Mutating an antibody against a Planctomycetota acylphosphatase

Our target was an acylphosphatase from Planctomycetota, a small enzyme of the family that hydrolyzes acyl phosphates. The site ran along a helical stretch and onto the neighboring strands and loops.

Target sequence: MERRRVLYAGRVQGVGFRYTAERLAGAYPISGYVKNLADGRVELEAQGMGSDLDAFVDRLGLEMGGKIASATRSDLPVREGESGFEIRY

Starting antibody Fv: VH: EVQLVQSGAEVKKPGASVKVSCKASGYNFTSHFIHWVRQAPGQGLEWIGGIFAGVGKTFYRRKFQGRVTMTADTSTSTVYMELSSLRSEDTAVYYCARFTFLSGIYDYWGQGTLVTVSS VL: DVQVTQSPSSLSASVGDRVTITCRSSESTDYDGDVSLLSWYLHKPGKAPQLLIYEASTLESGVPDRFSGSGSGTDFTLTISSLQPEDFATYYCQQRLGWTFTFGQGTKVEIK

A model of the two together, with the target as the first chain:
Amino acid sequence: MERRRVLYAGRVQGVGFRYTAERLAGAYPISGYVKNLADGRVELEAQGMGSDLDAFVDRLGLEMGGKIASATRSDLPVREGESGFEIRY
Amino acid sequence: EVQLVQSGAEVKKPGASVKVSCKASGYNFTSHFIHWVRQAPGQGLEWIGGIFAGVGKTFYRRKFQGRVTMTADTSTSTVYMELSSLRSEDTAVYYCARFTFLSGIYDYWGQGTLVTVSS
Amino acid sequence: DVQVTQSPSSLSASVGDRVTITCRSSESTDYDGDVSLLSWYLHKPGKAPQLLIYEASTLESGVPDRFSGSGSGTDFTLTISSLQPEDFATYYCQQRLGWTFTFGQGTKVEIK
């Protein structure tokens, strides 16, 4: 069980990124959120088994990769009691 | 353990085609990208393209567009790269590698396949 | 197309020397100065390439800490703080921009 934060830069706001992330997340046993940041980036936090997180991120990359200029990862502590994956505002 | 095992060396004539295989094991084949990178003698590494194995979606470097075809067989966990209309400058070692989108890296590599194009 | 140029193309150095290799891209992958998808690989003849550094400065697991990376925007540096005999190889930077994956031309490091 791991928790990851990914910051996406590029043409990532106003292009259906958060909707796509939420839709794709439903196919994986992961929890977390996706949120637009004031600086134009998208923040994604996801929690689950490492292999599920890797698969989710690659699938999101397949769908949105033409709009992503960079994606940077950092590790976070696991959050107890979190379920579902949601869009935050 | 993740492994990528490629087919053996090939010798081809100009104008022919070559099809190199890359068999994956140790991970969920359908959920990840495999890319192809080559190195011609005395040259650097050159990205050719990639495929997302579960969907079959392909991405080719413009230079190879129209000459390269990548396919995936999910029943054997194998990716194929076919390069047509071969010329002597296509002589190279061809590598498959698993691409990880998050960090933009190739974390596991095949052993390489030498393709020689000669008259 | 994005062009990625390494400098120098080759160098000779002694065991224990500090070695610096630079990589310059024709286009920035940074968004407003953020970290780009720039990686460094080591490649020896007859072997598959080996990842050293990703995201410009993050050291891959199992890679000795004498390797370090820095830079952002269009200018990046790989440093080997104290060259070892096993470091004789060709080094490549590699940049991703969208679905374009560009390797630098390589820097051959020879031990004197």
């Amino acid at each position: 069980m791991e928790r990851r934060r990914v910051l996406y830069a590029g043409r990532v706001q106003g292009v259906g990124f958060r909707y796509t992330a939420e839709r794709l997340a439903g196919a994986y046993p992961i929890s977390g959120y996706v949120k637009n940041l004031a600086d134009g980036r998208v923040e994604l936090e996801a929690q689950g088994m490492g292999s599920d997180l890797d698969a989710f991120v690659d699938r999101l990359g397949l769908e949105m990769g033409g709009k992503i200029a960079s994606a940077t990862r950092s590790d976070l502590p696991v959050r107890e009691g979190e379920s579902g994956f949601e869009i935050r505002y | 353990e993740v492994q990528l095992v490629q087919s053996g060396a090939e010798v081809k004539k100009p104008g022919a085609s070559v099809k190199v295989s890359c068999k994956a094991s140790g991970y969920n084949f359908t959920s990840h990208f495999i890319h192809w990178v080559r190195q011609a003698p005395g040259q650097g590494l050159e990205w050719i393209g990639g495929i997302f194995a579960g969907v079959g979606k392909t991405f080719y470097r413009r230079k190879f567009q129209g000459r390269v075809t990548m396919t995936a067989d999910t029943s054997t966990s194998t990716v194929y790269m076919e390069l047509s209309s071969l010329r002597s400058e296509d002589t190279a070692v061809y590598y498959c590698a698993r691409f990880t989108f998050l960090s933009g890296i190739y974390d596991y590599w095949g052993q390489g396949t030498l393709v020689t194009v000669s008259s | 197309d994005v062009q990625v140029t390494q400098s120098p193309s080759s160098l000779s150095a002694s065991v224990g020397d500090r070695v610096t290799i630079t990589c310059r891209s024709s286009e920035s992958t940074d968004y407003d100065g953020d970290v780009s998808l720039l990686s460094w690989y080591l490649h020896k003849p007859g072997k598959a390439p080996q990842l050293l550094i990703y995201e410009a400065s993050t050291l891959e697991s199992g890679v000795p800490d004498r390797f370090s990376g820095s830079g952002s925007g269009t200018d990046f540096t790989l440093t080997i703080s104290s060259l070892q005999p096993e470091d004789f190889a060709t080094y490549y930077c590699q940049q991703r921009l969208g679905w374009t994956f560009t390797f630098g031309q390589g820097t051959k490091v020879e031990i004197k």

All structures and effects were computed, not measured, with each effect obtained by comparing predicted interfaces. Antibody residues carry HC or LC, for heavy or light chain, and are numbered sequentially along each chain; residues without either label are the target's.

At the start, HC His32 and the backbone of HC Phe101 hydrogen-bonded to Asp58, while HC Phe33 and HC Phe52 lay against both Asp58 and Leu62. Each mutant was made from, and compared with, the best design so far, which we will call the incumbent.

1. We begin with LC R96S, which was computed to be unfavorable. In CDR-L3, the arginine had only brushed Gly65 and Ile68, yet with serine the antibody could not be placed reliably. Such faint contacts explain little, though the long side chain's reach may have mattered.

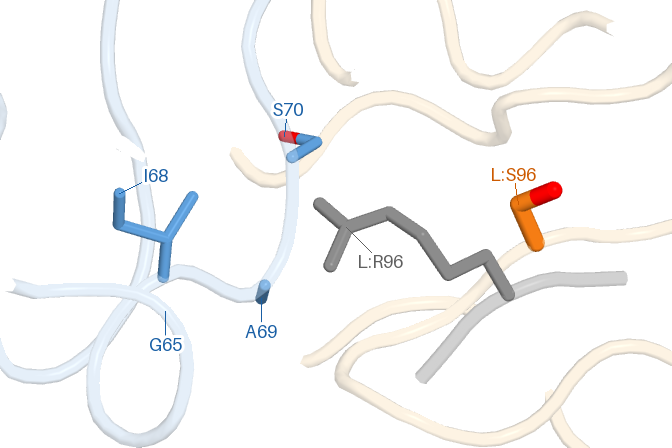
LC R96S near Gly65, Ile68, Ala69 and Ser70, with the old side chain gray, the new one orange and target residues blue. Only one of the repeated predictions is pictured each time, with dashes for its possible hydrogen bonds; the text follows the consensus of the predictions, so the two can differ.

2. HC L102W was predicted to be severely damaging. This CDR-H3 leucine had nestled against Val6, Val57 and Arg73, between helix and strands, and the mutant had no trustworthy docking. Tryptophan's rigid double ring was probably too bulky for that spot.

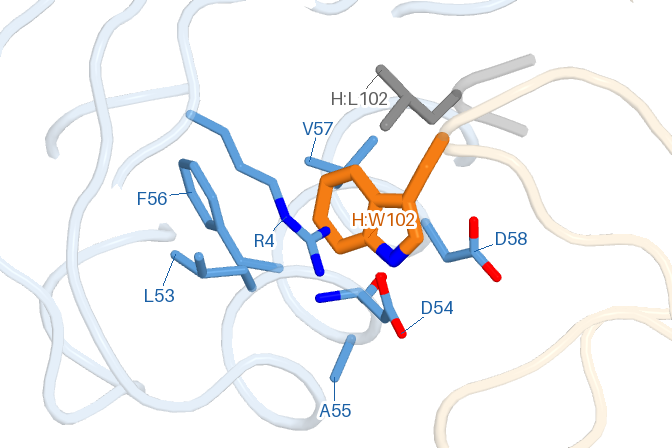
HC L102W laid onto the earlier design's pose, near Arg4, Asp54, Val57 and Asp58.

3. In CDR-H1, HC F33L was computed to be strongly unfavorable. The ring had covered Asp58 and Leu62, and without it the complex became uncertain. Leucine is also nonpolar, so greasiness alone apparently could not replace a broad, flat face against this helix.

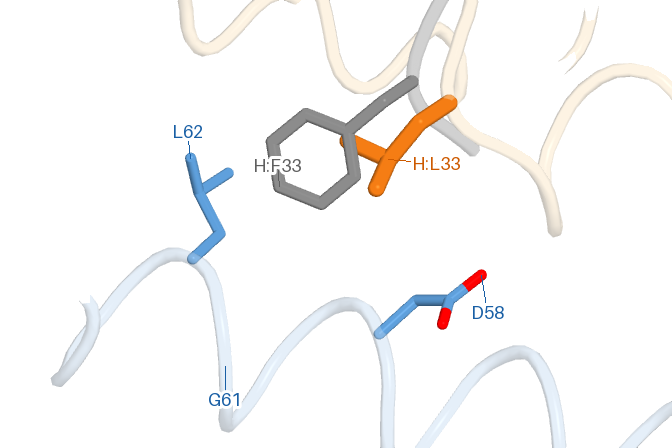
HC F33L beside Asp58, Gly61 and Leu62.

4. LC W99N, in CDR-L3, was predicted to be very damaging. The tryptophan had rested on Gly65, whereas asparagine yielded no convincing arrangement. Glycine leaves the backbone exposed, and a large ring can presumably cover it as a short amide cannot.

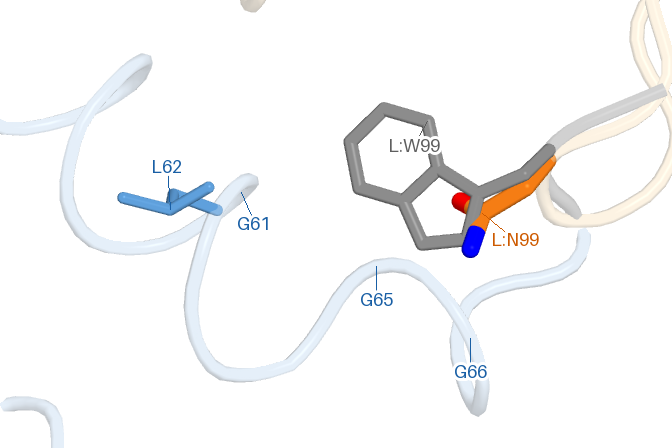
LC W99N superimposed on the earlier design's pose, with Gly61, Leu62, Gly65 and Gly66.

5. At the same position, LC W99S was computed to be highly unfavorable. With the ring over Gly65 gone, the placement was again unreliable. Two small polar replacements had now fared alike, suggesting that the missing aromatic surface was the problem.

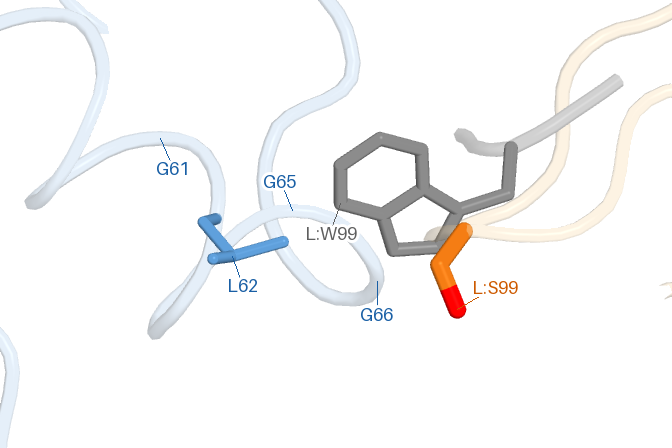
LC W99S beside Gly61, Leu62, Gly65 and Gly66.

6. LC L37A was predicted to be strongly advantageous, and the mutant became the incumbent. The CDR-L1 leucine had grazed Ala69 and Ser70; alanine made no consistent contact, and HC Phe101 stopped packing against Asp58 while keeping its hydrogen bond. These contacts do not explain the gain. Perhaps trimming the side chain let the antibody settle more comfortably against the strand.

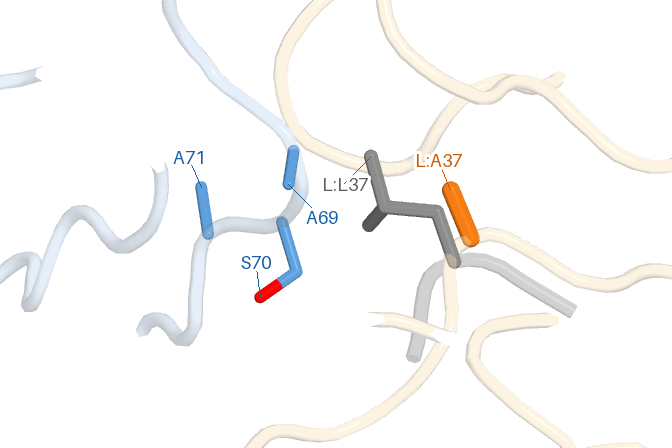
LC L37A next to Ala69, Ser70 and Ala71.

7. HC L102Y was predicted to be tolerated, leaving the incumbent in place. Leucine had touched Val6, Val57, Ala71 and Arg73. Tyrosine kept Val57 and Arg73, reached Asp54 and hydrogen-bonded to Arg4. The new polar contact plausibly offset the lost nonpolar packing, and a single ring seemed to fit where tryptophan had not.

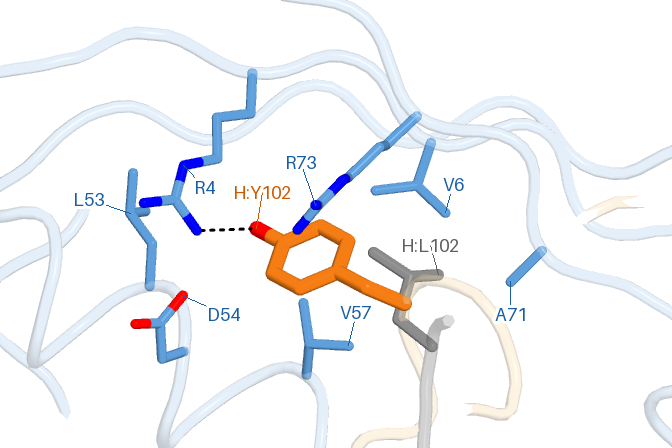
HC L102Y among Arg4, Val6, Asp54, Val57, Ala71 and Arg73.

8. Next door in CDR-H3, HC F101Q was computed to be sharply unfavorable. Phenylalanine had lain across Gly61, Gly65 and Ile68, its backbone bonded to Asp58. Glutamine could in principle offer the same backbone bond, yet no dependable complex emerged. The ring likely held the loop against this flat patch.

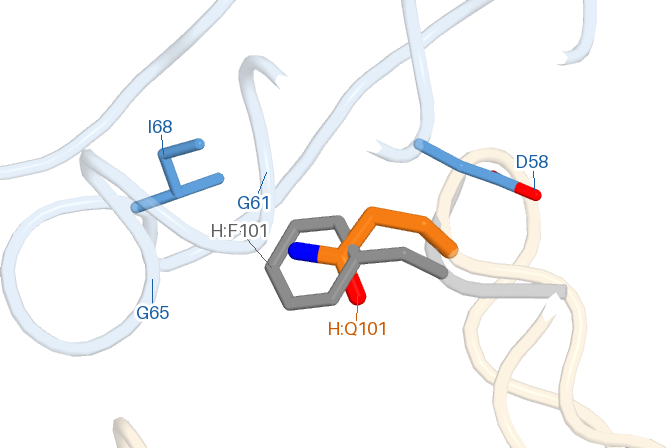
HC F101Q with Asp58, Gly61, Gly65 and Ile68.

9. Back in CDR-L3, LC R96I was predicted to be severely damaging. In this incumbent the arginine lightly touched Ile68, Ala69 and Ser70, and isoleucine left the docking unresolved. Neither a small polar nor a branched nonpolar residue had substituted for it, hinting at a need for arginine's length or its charged, hydrogen-bonding tip.

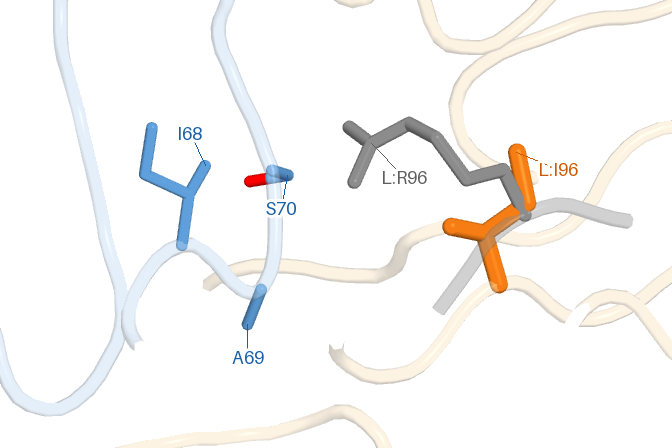
LC R96I near Ile68, Ala69 and Ser70.

10. HC F33N was computed to be very unfavorable. It removed the ring that met Asp58 and Leu62, and the antibody's position became doubtful. An amide can hydrogen-bond to aspartate, but this result, like that for leucine, pointed to aromatic packing as the position's job.

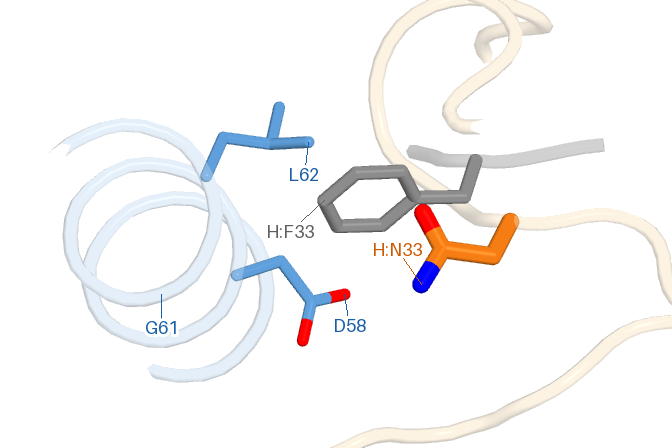
HC F33N beside Asp58, Gly61 and Leu62.

11. In CDR-L1, LC Y31R was predicted to be damaging. Tyrosine had leaned on Ala9 and Gly10; arginine found no lasting partner, and the antibody shifted. LC Asp34 now met Gly66 and LC Val35 met Ala69, while HC Val55 left Leu62. The cost may have come from that rearrangement.

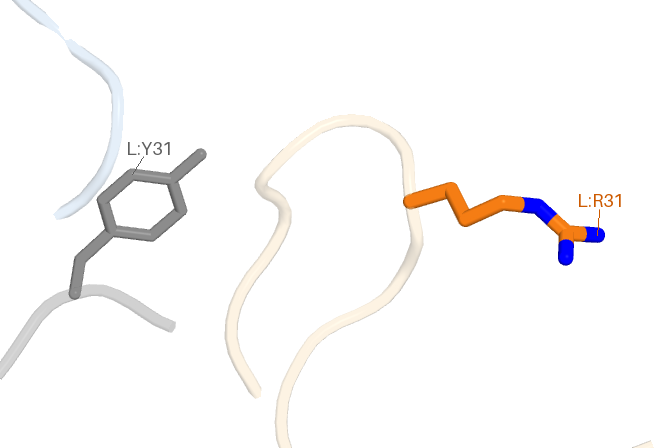
LC Y31R, with the old binder laid onto the new pose and no target residue close enough to draw.

12. HC S31R was computed to be favorable, and it joined LC L37A in the incumbent. The CDR-H1 serine had contacted only Ala55. Arginine kept that contact, reached Tyr28 and formed a salt bridge with Asp52, while HC His32 also gained Ala55. A long, positive side chain seemed well suited to this acidic end of the helix.

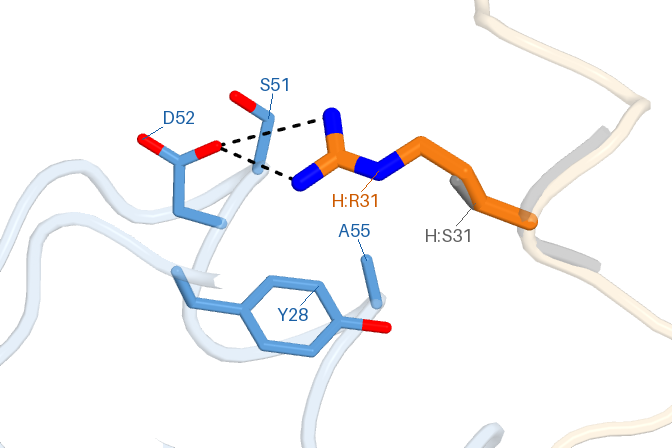
HC S31R with Tyr28, Ser51, Asp52 and Ala55.

13. LC D32N was predicted to be neutral and was not kept. Neither aspartate nor asparagine engaged the target consistently from this CDR-L1 position, which is presumably why removing the charge made so little difference.

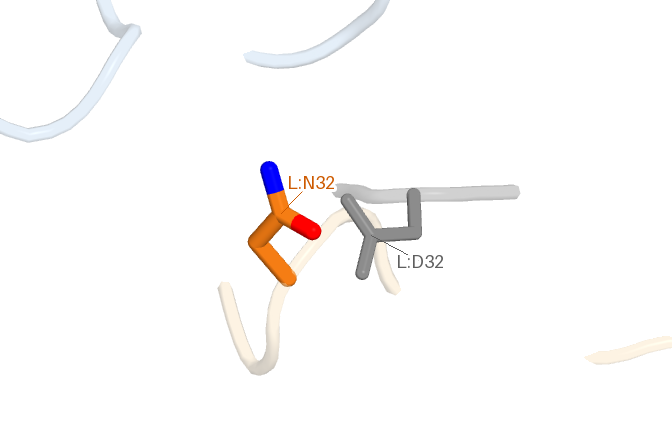
LC D32N, with the old binder overlaid on the new pose and no target residue near enough to show.

14. Its neighbor's mutation, LC Y31D, was predicted to be tolerated, and the incumbent stood. Aspartate gave up tyrosine's packing against Ala9 and Gly10 without replacing it, so those contacts appeared dispensable. Arginine's earlier penalty may have reflected its own charge or length, although the two mutants came from different incumbents.

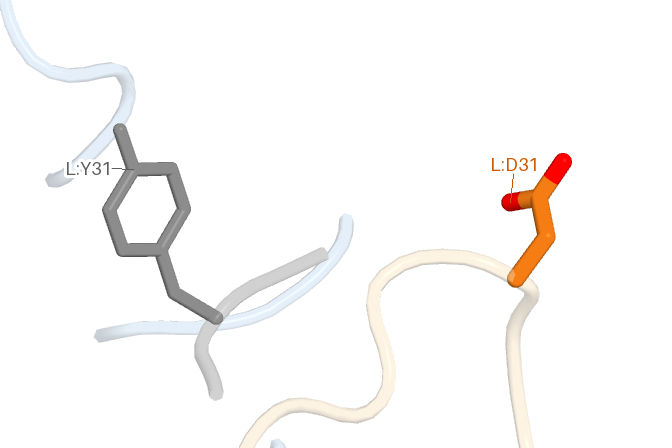
LC Y31D, with the old binder placed on the new pose and no target residue within drawing range.

15. In CDR-H3, HC S103N was computed to be roughly neutral and was not carried forward. Both residues made a backbone-to-backbone hydrogen bond with Ala71, which needs no particular side chain. Asparagine added a bond to the backbone of Arg73, and HC Phe59 gained contact with Leu62. The extra bond may merely have replaced one to water.

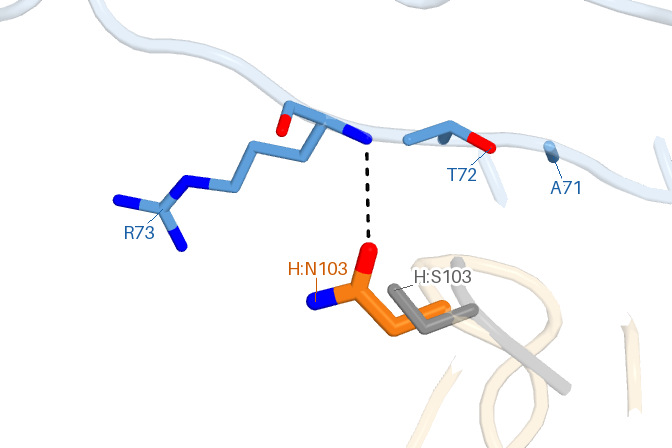
HC S103N alongside Ala71, Thr72 and Arg73.

16. LC A37F was predicted to be highly damaging. In this incumbent the alanine just skimmed Ala69 and Ser70. Phenylalanine pressed on Ser70, the antibody moved, and two hydrogen bonds disappeared: HC Thr100 to Asp58, and HC Ser103 to Ala71. Alanine had now outperformed two larger residues, suggesting that bulk here kept CDR-H3 from seating well.

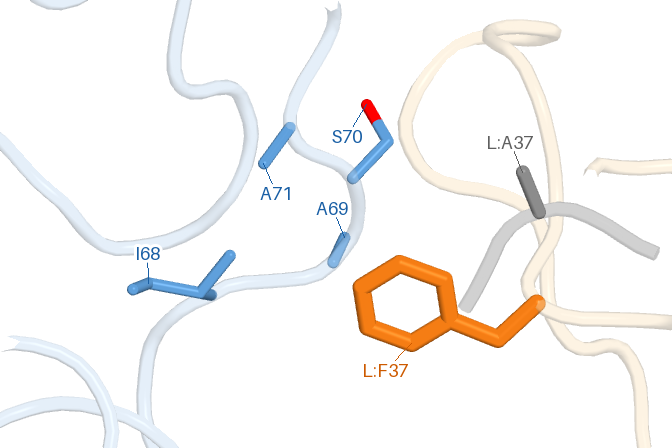
LC A37F next to Ile68, Ala69, Ser70 and Ala71.

The best design overall was therefore LC L37A + HC S31R. It was predicted to be strongly advantageous over the start, with a confidently modelled interface.

Final sequence: VH: EVQLVQSGAEVKKPGASVKVSCKASGYNFTRHFIHWVRQAPGQGLEWIGGIFAGVGKTFYRRKFQGRVTMTADTSTSTVYMELSSLRSEDTAVYYCARFTFLSGIYDYWGQGTLVTVSS VL: DVQVTQSPSSLSASVGDRVTITCRSSESTDYDGDVSALSWYLHKPGKAPQLLIYEASTLESGVPDRFSGSGSGTDFTLTISSLQPEDFATYYCQQRLGWTFTFGQGTKVEIK

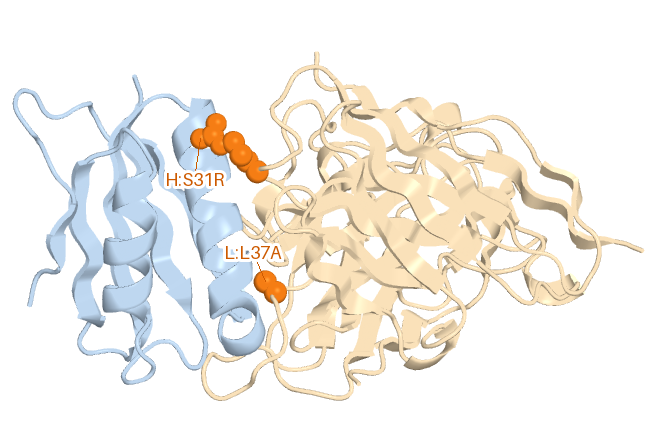
The whole final complex, with the target pale blue, the antibody pale orange and the side chains of LC L37A + HC S31R as orange spheres.

So what does this target want? The predictions favored aromatic rings over its helix: HC Phe33 and the unmutated HC Phe52 on Asp58 and Leu62, HC Phe101 on Gly61 and Gly65, and LC Trp99 on Leu62 and Gly65. Among those rings, Asp58 took hydrogen bonds from HC His32, HC Thr100 and the backbone of HC Phe101. Toward the strands, leucine or tyrosine suited HC position 102, and serine or asparagine at HC position 103 paired with the backbone of Ala71.

They also favored an arginine at each end of the helix, with HC Arg31 reaching Asp52 and LC Arg96, in the final model, bonding to the backbone of Gly65 and Ile68. LC position 37 did best when small. What they counselled against was bulk there, tryptophan at HC position 102, arginine at LC position 31, shortening LC Arg96, and trading the central rings for smaller side chains.